# Reshaping a minibinder against DhaM

The starting design was an 88-residue minibinder that laid its second and third helices against DhaM, the phosphoryl donor subunit of dihydroxyacetone kinase from Alicyclobacillus. All structures and binding effects here were computed, not measured, and may be mistaken.

Target sequence: MDGAGIVIVSHSGKLSTGLAELLHQVAPNVQVAVASASSETLGTSAESIRSAIFEMPQSHHVIVLFDLGSSLLNAEVALELLDSATQARVHLVDAPLVEGAVAAAVALQSGLSWEEAVRQAQSARMTPKIAT

Starting binder: SRGRELVRRMRAAGFEYLRENPGDVSVDLYVTVVNIYYRLAEQHPEKRRRIYRLMVESLDGILARVPPDSPLAEESRALRAWAAEQAR

Binder helix 2 ran across a largely nonpolar stretch of the target, from L22, Q25 and V26, past V102 and V106, to L112 and Q120. The following loop reached target E116, and helix 3 rested against target Q109, S110 and L112. Each new design was made from the best one so far, called the working design.

## 1. Positions 30, 43 and 54

The first design changed Y to H at position 30, Q to E at 43 and L to S at 54. Y30 had rested on target Q25 and V26, Q43 had hydrogen-bonded to target Q120, and L54 had covered target Q109 and S110.

Predicted affinity stood far below that of the working design. H30 and S54 only grazed the target, while E43 kept the hydrogen bond but sat near the target's negatively charged E116. Lost packing and charge repulsion may both have contributed.

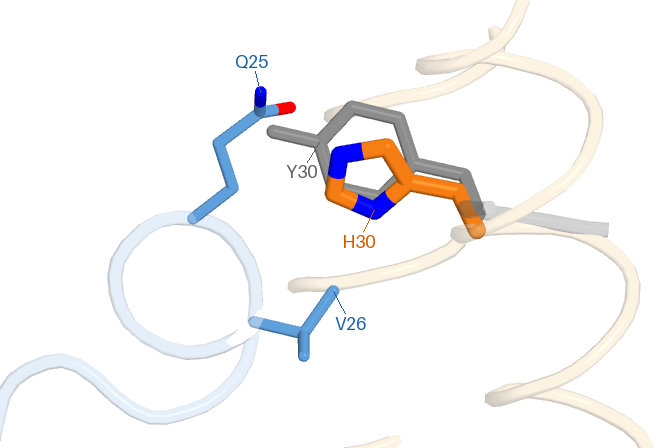
Y to H at position 30 beside target Q25 and V26, with the old side chain gray, the new one orange and target residues blue. Throughout, dashed lines are the polar contacts of just the one model drawn; the discussion ignores those that don't recur across predictions.

## 2. Positions 47 and 54

Next came K to R at position 47, which lay against target L112, and L to G at 54, over target Q109 and S110.

The variant was a worse predicted binder than the working design. R47 hydrogen-bonded to the backbone of target G111, but G54 lost steady contact and binder I51 came off target S110. Glycine offers no side chain and tends to loosen helices, which may have outweighed the new bond.

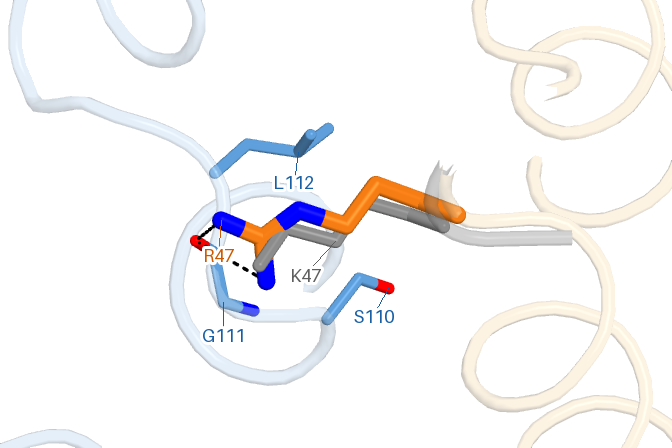
K to R at position 47, with target S110, G111 and L112.

## 3. Positions 26, 30 and 43

This design combined S to D at position 26, Y to W at 30 and Q to T at 43. S26 and Q43 had hydrogen-bonded to target Q25 and Q120 respectively, and Y30 had leaned on target Q25 and V26.

The substitutions were predicted to impair binding. W30 kept the tyrosine's partners, but neither D26 nor T43 kept its hydrogen bond, and binder L29 slipped off target Q25. A looser hold around that glutamine was one plausible cause.

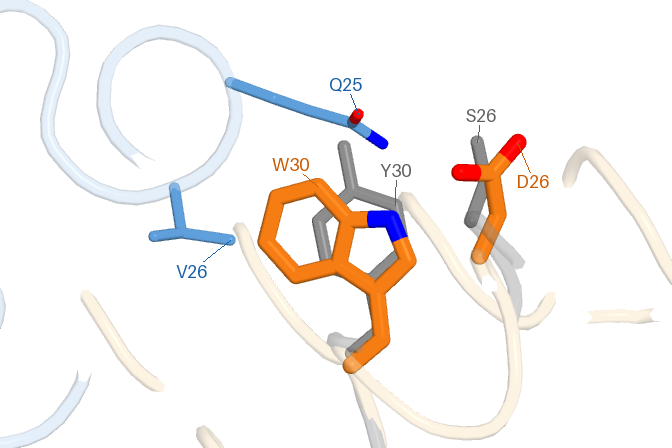
Y to W at position 30 and S to D at 26, with target Q25 and V26.

## 4. Positions 40 and 54

The substitutions were L to N at position 40, nestled among target V106, L112 and Q120, and L to I at 54, against target Q109 and S110.

Put simply, this binder was expected to stick about as tightly as before, and it was not adopted. N40 hydrogen-bonded to target S110 and Q120, and I54 still touched target Q109. Binder Y37 gained contacts while R39, Q43 and H44 lost hydrogen bonds, so gains and losses perhaps cancelled.

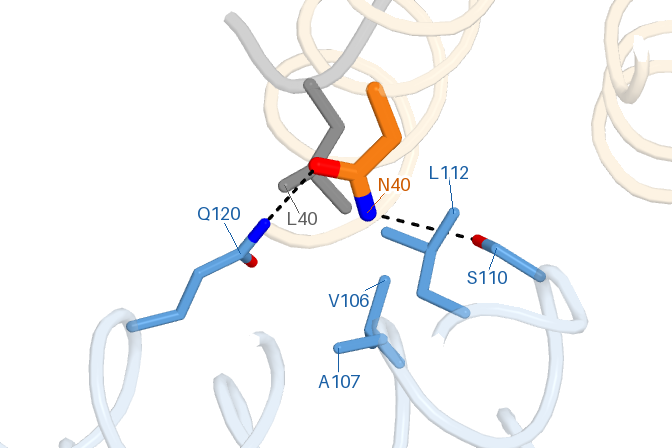
L to N at position 40 among target V106, A107, S110, L112 and Q120.

## 5. Positions 36, 39 and 40

Helix 2 received I to R at position 36, R to A at 39 and L to T at 40. I36 and L40 had both pressed on target V106, and R39 had hydrogen-bonded to target Q120.

For predicted binding, the combination was severely detrimental. The binder could not be placed reliably, leaving its new contacts unknown. A charged arginine facing a nonpolar patch was a reasonable suspect, though it was not tested alone.

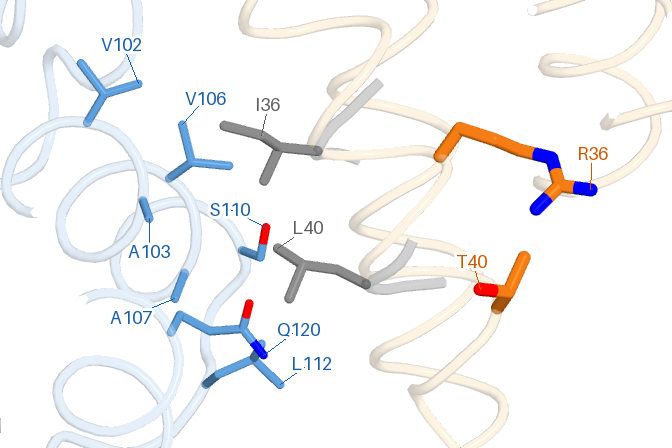
L to T at position 40 and I to R at 36, overlaid on the working design's pose near target V102, V106, L112 and Q120.

## 6. Positions 30 and 47

Y to D at position 30 was paired with K to A at 47. The tyrosine had covered target Q25 and V26, and the lysine target L112.

Modelled engagement with the target faded sharply. D30 made no lasting contact, A47 hardly reached target L112, and binder S26 and R50 lost hydrogen bonds. Both replacements were probably too short to cover the surfaces their predecessors had buried.

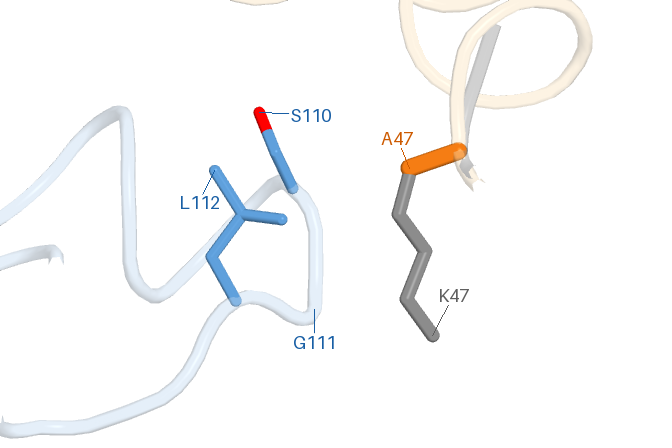
K to A at position 47, with target S110, G111 and L112.

## 7. Positions 40 and 54

This design changed L to F at both positions 40 and 54. L40 had contacted target V106, L112 and Q120, and L54 target Q109 and S110.

Computed affinity fell below that of the working design. F40 additionally reached target A107, but F54 kept only target Q109, and binder H44 lost its hydrogen bond to target E116. The bulkier rings may have nudged the helices out of position.

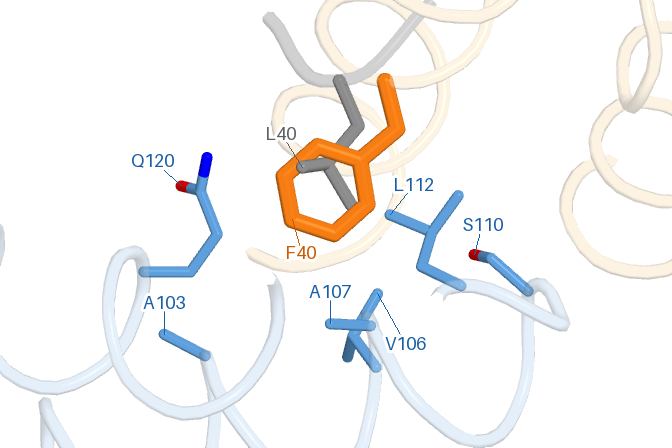
L to F at position 40 among target V106, A107, L112 and Q120.

## 8. Positions 36 and 37

Here the substitutions were I to L at position 36 and Y to F at 37. Both original residues had sat against target V106.

The variant was a better predicted binder and became the working design. L36 and F37 still met target V106, and binder R39 lost its hydrogen bond to target Q120, so the contacts did not explain the gain. Leucine's greater preference for helices, or the removal of a hydroxyl near nonpolar surface, might have helped.

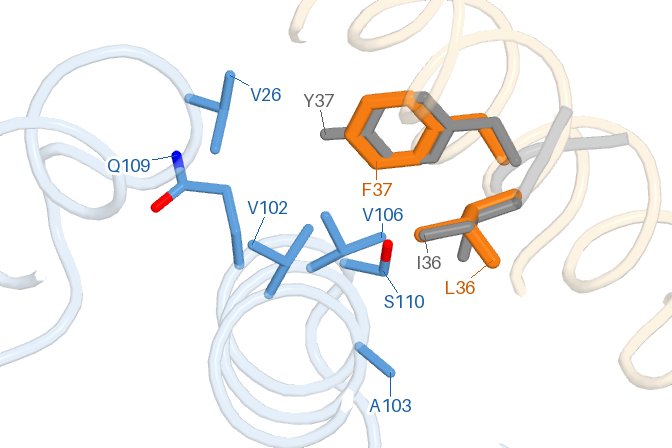
I to L at position 36 and Y to F at 37, with target V26, V102, V106 and Q109.

## 9. Positions 51 and 54

Helix 3 received I to Y at position 51 and L to N at 54. Both old side chains had touched target S110, with L54 also reaching target Q109.

The pair was predicted to impair binding greatly, and no dependable arrangement of the complex emerged. Crowding by tyrosine or the loss of nonpolar surface at 54 could have been responsible, but there were no contacts to check.

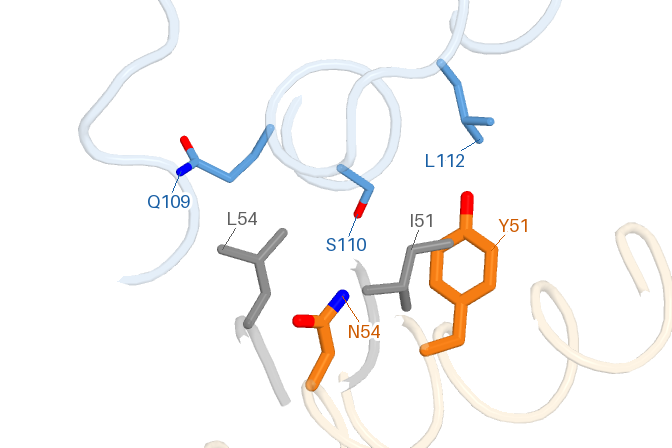
I to Y at position 51 and L to N at 54, with target Q109, S110 and L112.

## 10. Positions 36, 37 and 40

The binder residues surrounding target V106 changed together: L to F at position 36, F to Y at 37 and L to Y at 40.

In short, this binder was expected to stick far less tightly. F36 shifted from target V106 to V102 and A103, while Y40 reached target A107 and hydrogen-bonded to the backbone of target A103. Despite these added contacts, the clustered aromatic rings may have been too bulky to seat well.

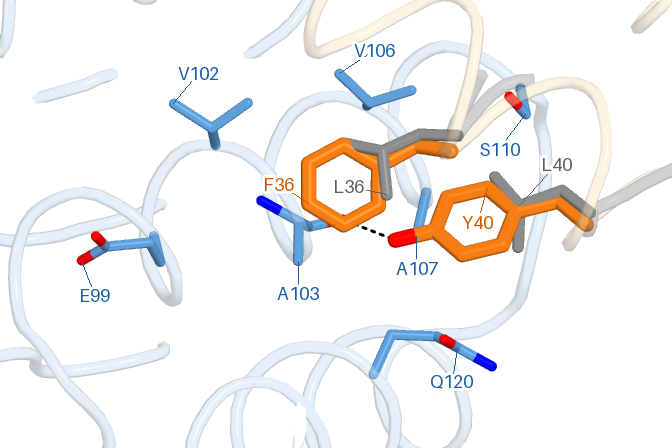
L to Y at position 40 and L to F at 36, with target V102, A103, V106 and A107.

## 11. Positions 33 and 58

V to A at position 33 came with S to N at 58. V33 had bridged target V26 and V106, whereas S58 had no stable partner on the target.

As far as predicted binding went, the pair was beneficial, and both entered the working design. A33 kept only target V26, which N58 also brushed. Binder L40 reached target A107, and the backbone of binder S26 hydrogen-bonded to target Q25. The smaller alanine may have let helix 2 settle closer, though N58 could have shared the credit.

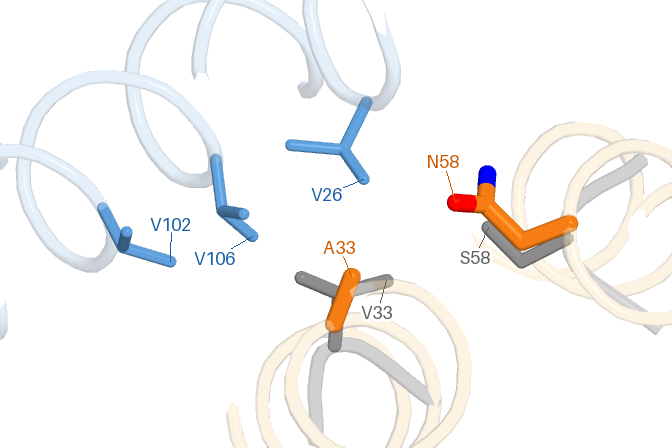
V to A at position 33 and S to N at 58, with target V26, V102 and V106.

## 12. Positions 43 and 46

This design changed Q to I at position 43 and E to D at 46. Q43 had hydrogen-bonded to target Q120, and E46 had skimmed target L112.

Modelled engagement remained about steady, and the working design was retained. I43 only brushed target E116 and Q120, and D46 made no lasting contact. The hydrogen bond from position 43 therefore seemed dispensable.

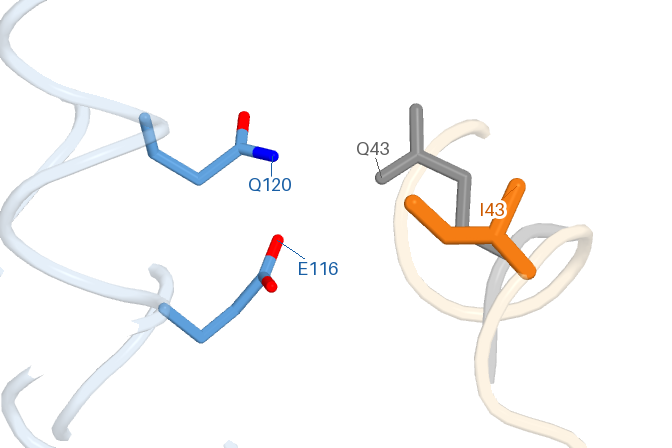
Q to I at position 43, with target E116 and Q120.

## 13. Positions 33, 37 and 43

The substitutions were A to I at position 33, F to I at 37 and Q to H at 43. The old residues had met target V26, V106 and Q120 respectively.

Predicted affinity dropped far below that of the working design. I33 reached target V106, but I37 scarcely did, H43 lost contact, and binder L40 lifted off target V106 and A107. Extra bulk at 33 may have propped the helix away while the missing ring at 37 left a gap.

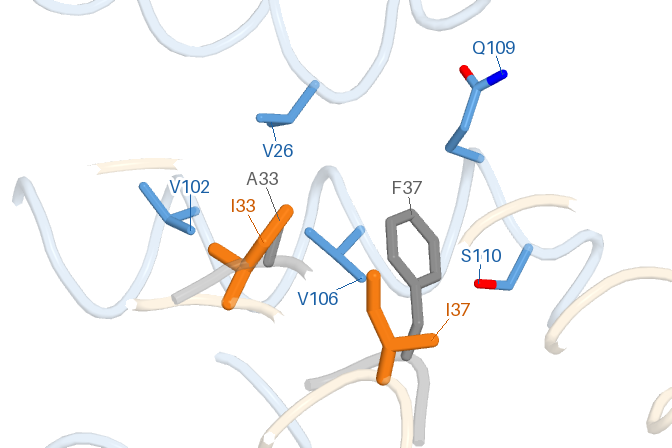
A to I at position 33 and F to I at 37, with target V26, V102, V106 and Q109.

## 14. Positions 33 and 43

A to V at position 33, against target V26, was combined with Q to P at 43, the hydrogen-bond partner of target Q120.

The variant was a worse binder than the working design in the prediction. V33 regained target V106, but binder S26 lost its backbone bond to target Q25, and P43 held no steady contact. Either the larger valine or proline's tendency to disrupt helices could have accounted for this.

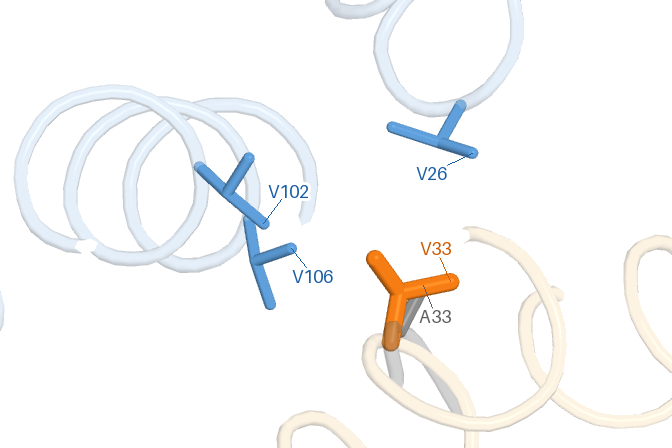
A to V at position 33, with target V26, V102 and V106.

## 15. Positions 26 and 46

Next were S to Q at position 26 and E to L at 46. S26 had hydrogen-bonded to target Q25 through both side chain and backbone, while E46 had lightly touched target L112.

The pair was predicted to impair binding severely. Q26 kept the backbone bond and traded the side-chain bond for packing, and L46 stayed clear of the target. These modest changes did not explain so large a loss.

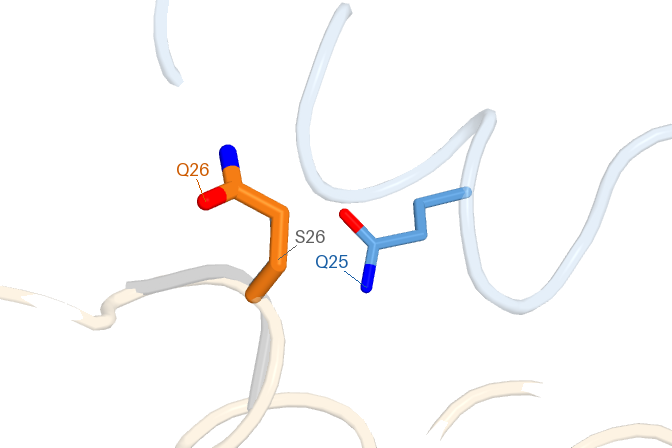
S to Q at position 26 beside target Q25.

## 16. Positions 33 and 50

This design joined A to V at position 33 with R to E at 50. A33 had touched target V26, while R50 had lain on target S110 and hydrogen-bonded to the backbone of target Q109.

Put plainly, the binder was expected to stick less tightly. V33 again reached target V106, and E50 let go of the target. Glutamate cannot donate arginine's hydrogen bond, but this was also another loss that accompanied a larger residue at 33.

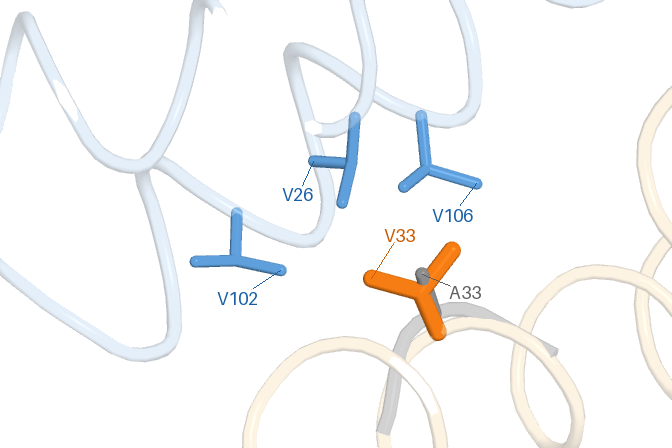
A to V at position 33 near target V26, V102 and V106.

## 17. Positions 26, 29 and 34

The substitutions were S to N at position 26, L to V at 29 and V to I at 34. S26 had hydrogen-bonded to target Q25, L29 had sat among target L22, Q25, V26 and V102, and V34 had lain outside the interface.

For computed binding, the set was beneficial, and it was carried into the working design. N26 rested on target Q25 and kept the backbone bond, V29 retained its nonpolar partners, and I34 stayed out of contact. Binder L36 gained target A103, and binder N58 settled onto target V26. A shorter side chain at 29 may have allowed a snugger fit, though no substitution was isolated.

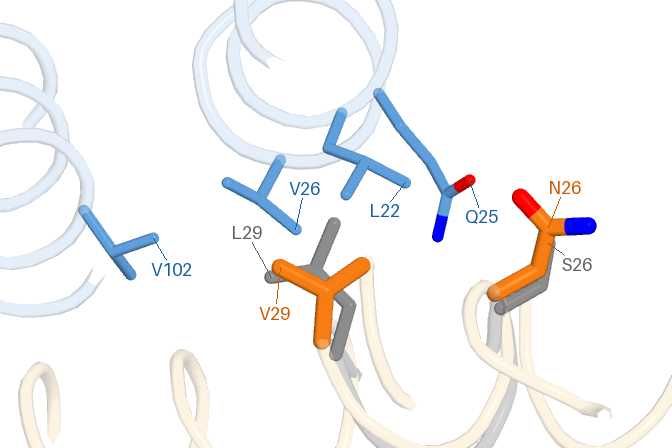
L to V at position 29 and S to N at 26, with target L22, Q25, V26 and V102.

## 18. Positions 29 and 50

V to I at position 29 came with R to V at 50. V29 had contacted target L22, V26 and V102, and R50 target Q109 and S110.

Predicted engagement held roughly steady, so the working design stayed. I29 kept the same partners, while V50 lost the hydrogen bond and only grazed target S110. Arginine appeared inessential here, unless isoleucine made up for its loss.

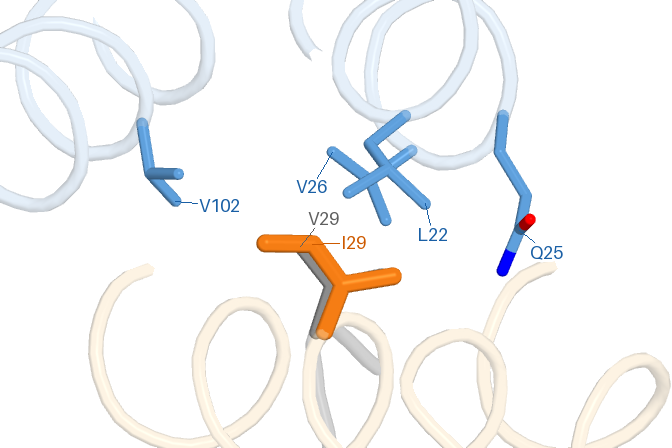
V to I at position 29, with target L22, Q25, V26 and V102.

## 19. Positions 36 and 65

This design changed L to P at position 36 and R to E at 65. L36 had covered target V102, A103 and V106, while R65 had no regular contact with the target.

Computed affinity stood far below that of the working design. P36 and binder V29 both lost target V102, binder N58 left target V26, and E65 remained off the interface. A proline in the middle of helix 2 probably distorted it, although the charge reversal could also have mattered.

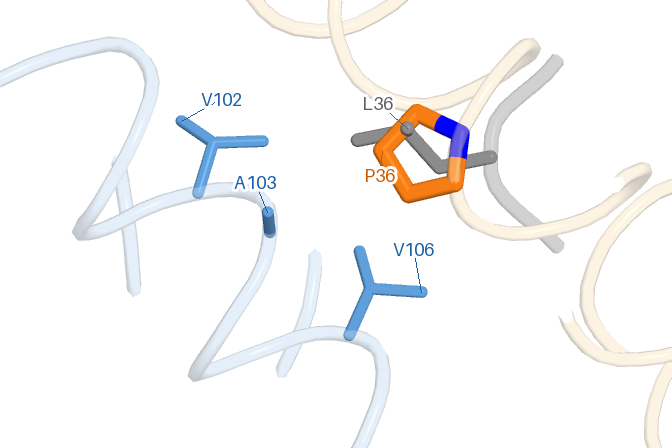
L to P at position 36, with target V102, A103 and V106.

## The resulting binder and what DhaM wanted

The best overall was design 17, which had a confidently modelled interface and was predicted to bind far better than the start. It carried S to N at position 26, L to V at 29, V to A at 33, V to I at 34, I to L at 36, Y to F at 37 and S to N at 58.

Final sequence: SRGRELVRRMRAAGFEYLRENPGDVNVDVYVTAINLFYRLAEQHPEKRRRIYRLMVENLDGILARVPPDSPLAEESRALRAWAAEQAR

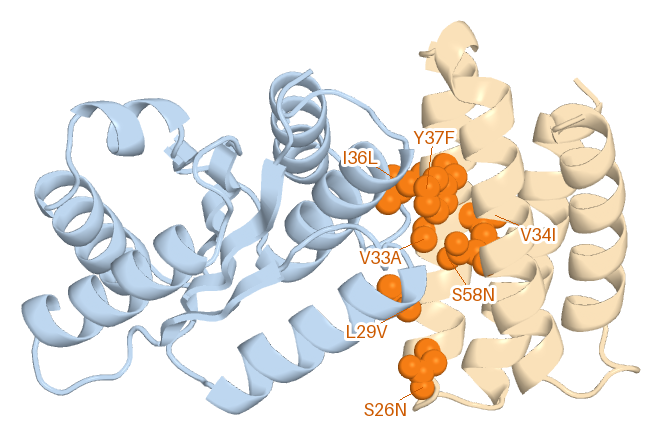
The whole final complex, with the target pale blue, the binder pale orange and side chains that differ from the start as orange spheres.

The predictions favored a close-fitting nonpolar face on helix 2, laid over target L22, V26, V102 and V106. That meant valine or isoleucine at binder position 29, a small alanine at 33, leucines at 36 and 40, and aromatic rings at Y30 and F37. Asparagine was tolerated at 40, where it found hydrogen-bond partners.

Around that core, they favored a compact polar residue at 26 beside target Q25, medium-sized aliphatic side chains at 51 and 54 against target S110 and Q109, and N58 near target V26. Binder H44 and K47 covered target L112, while the hydrogen bonds from positions 43 and 50 looked replaceable.

Because substitutions always came in groups, these preferences remained inferences. The predictions disfavored designs with more bulk at 33, aromatic rings at 36 or 40, small or polar replacements at 30 or 54, new charges facing nonpolar patches or like charges, and proline in helix 2.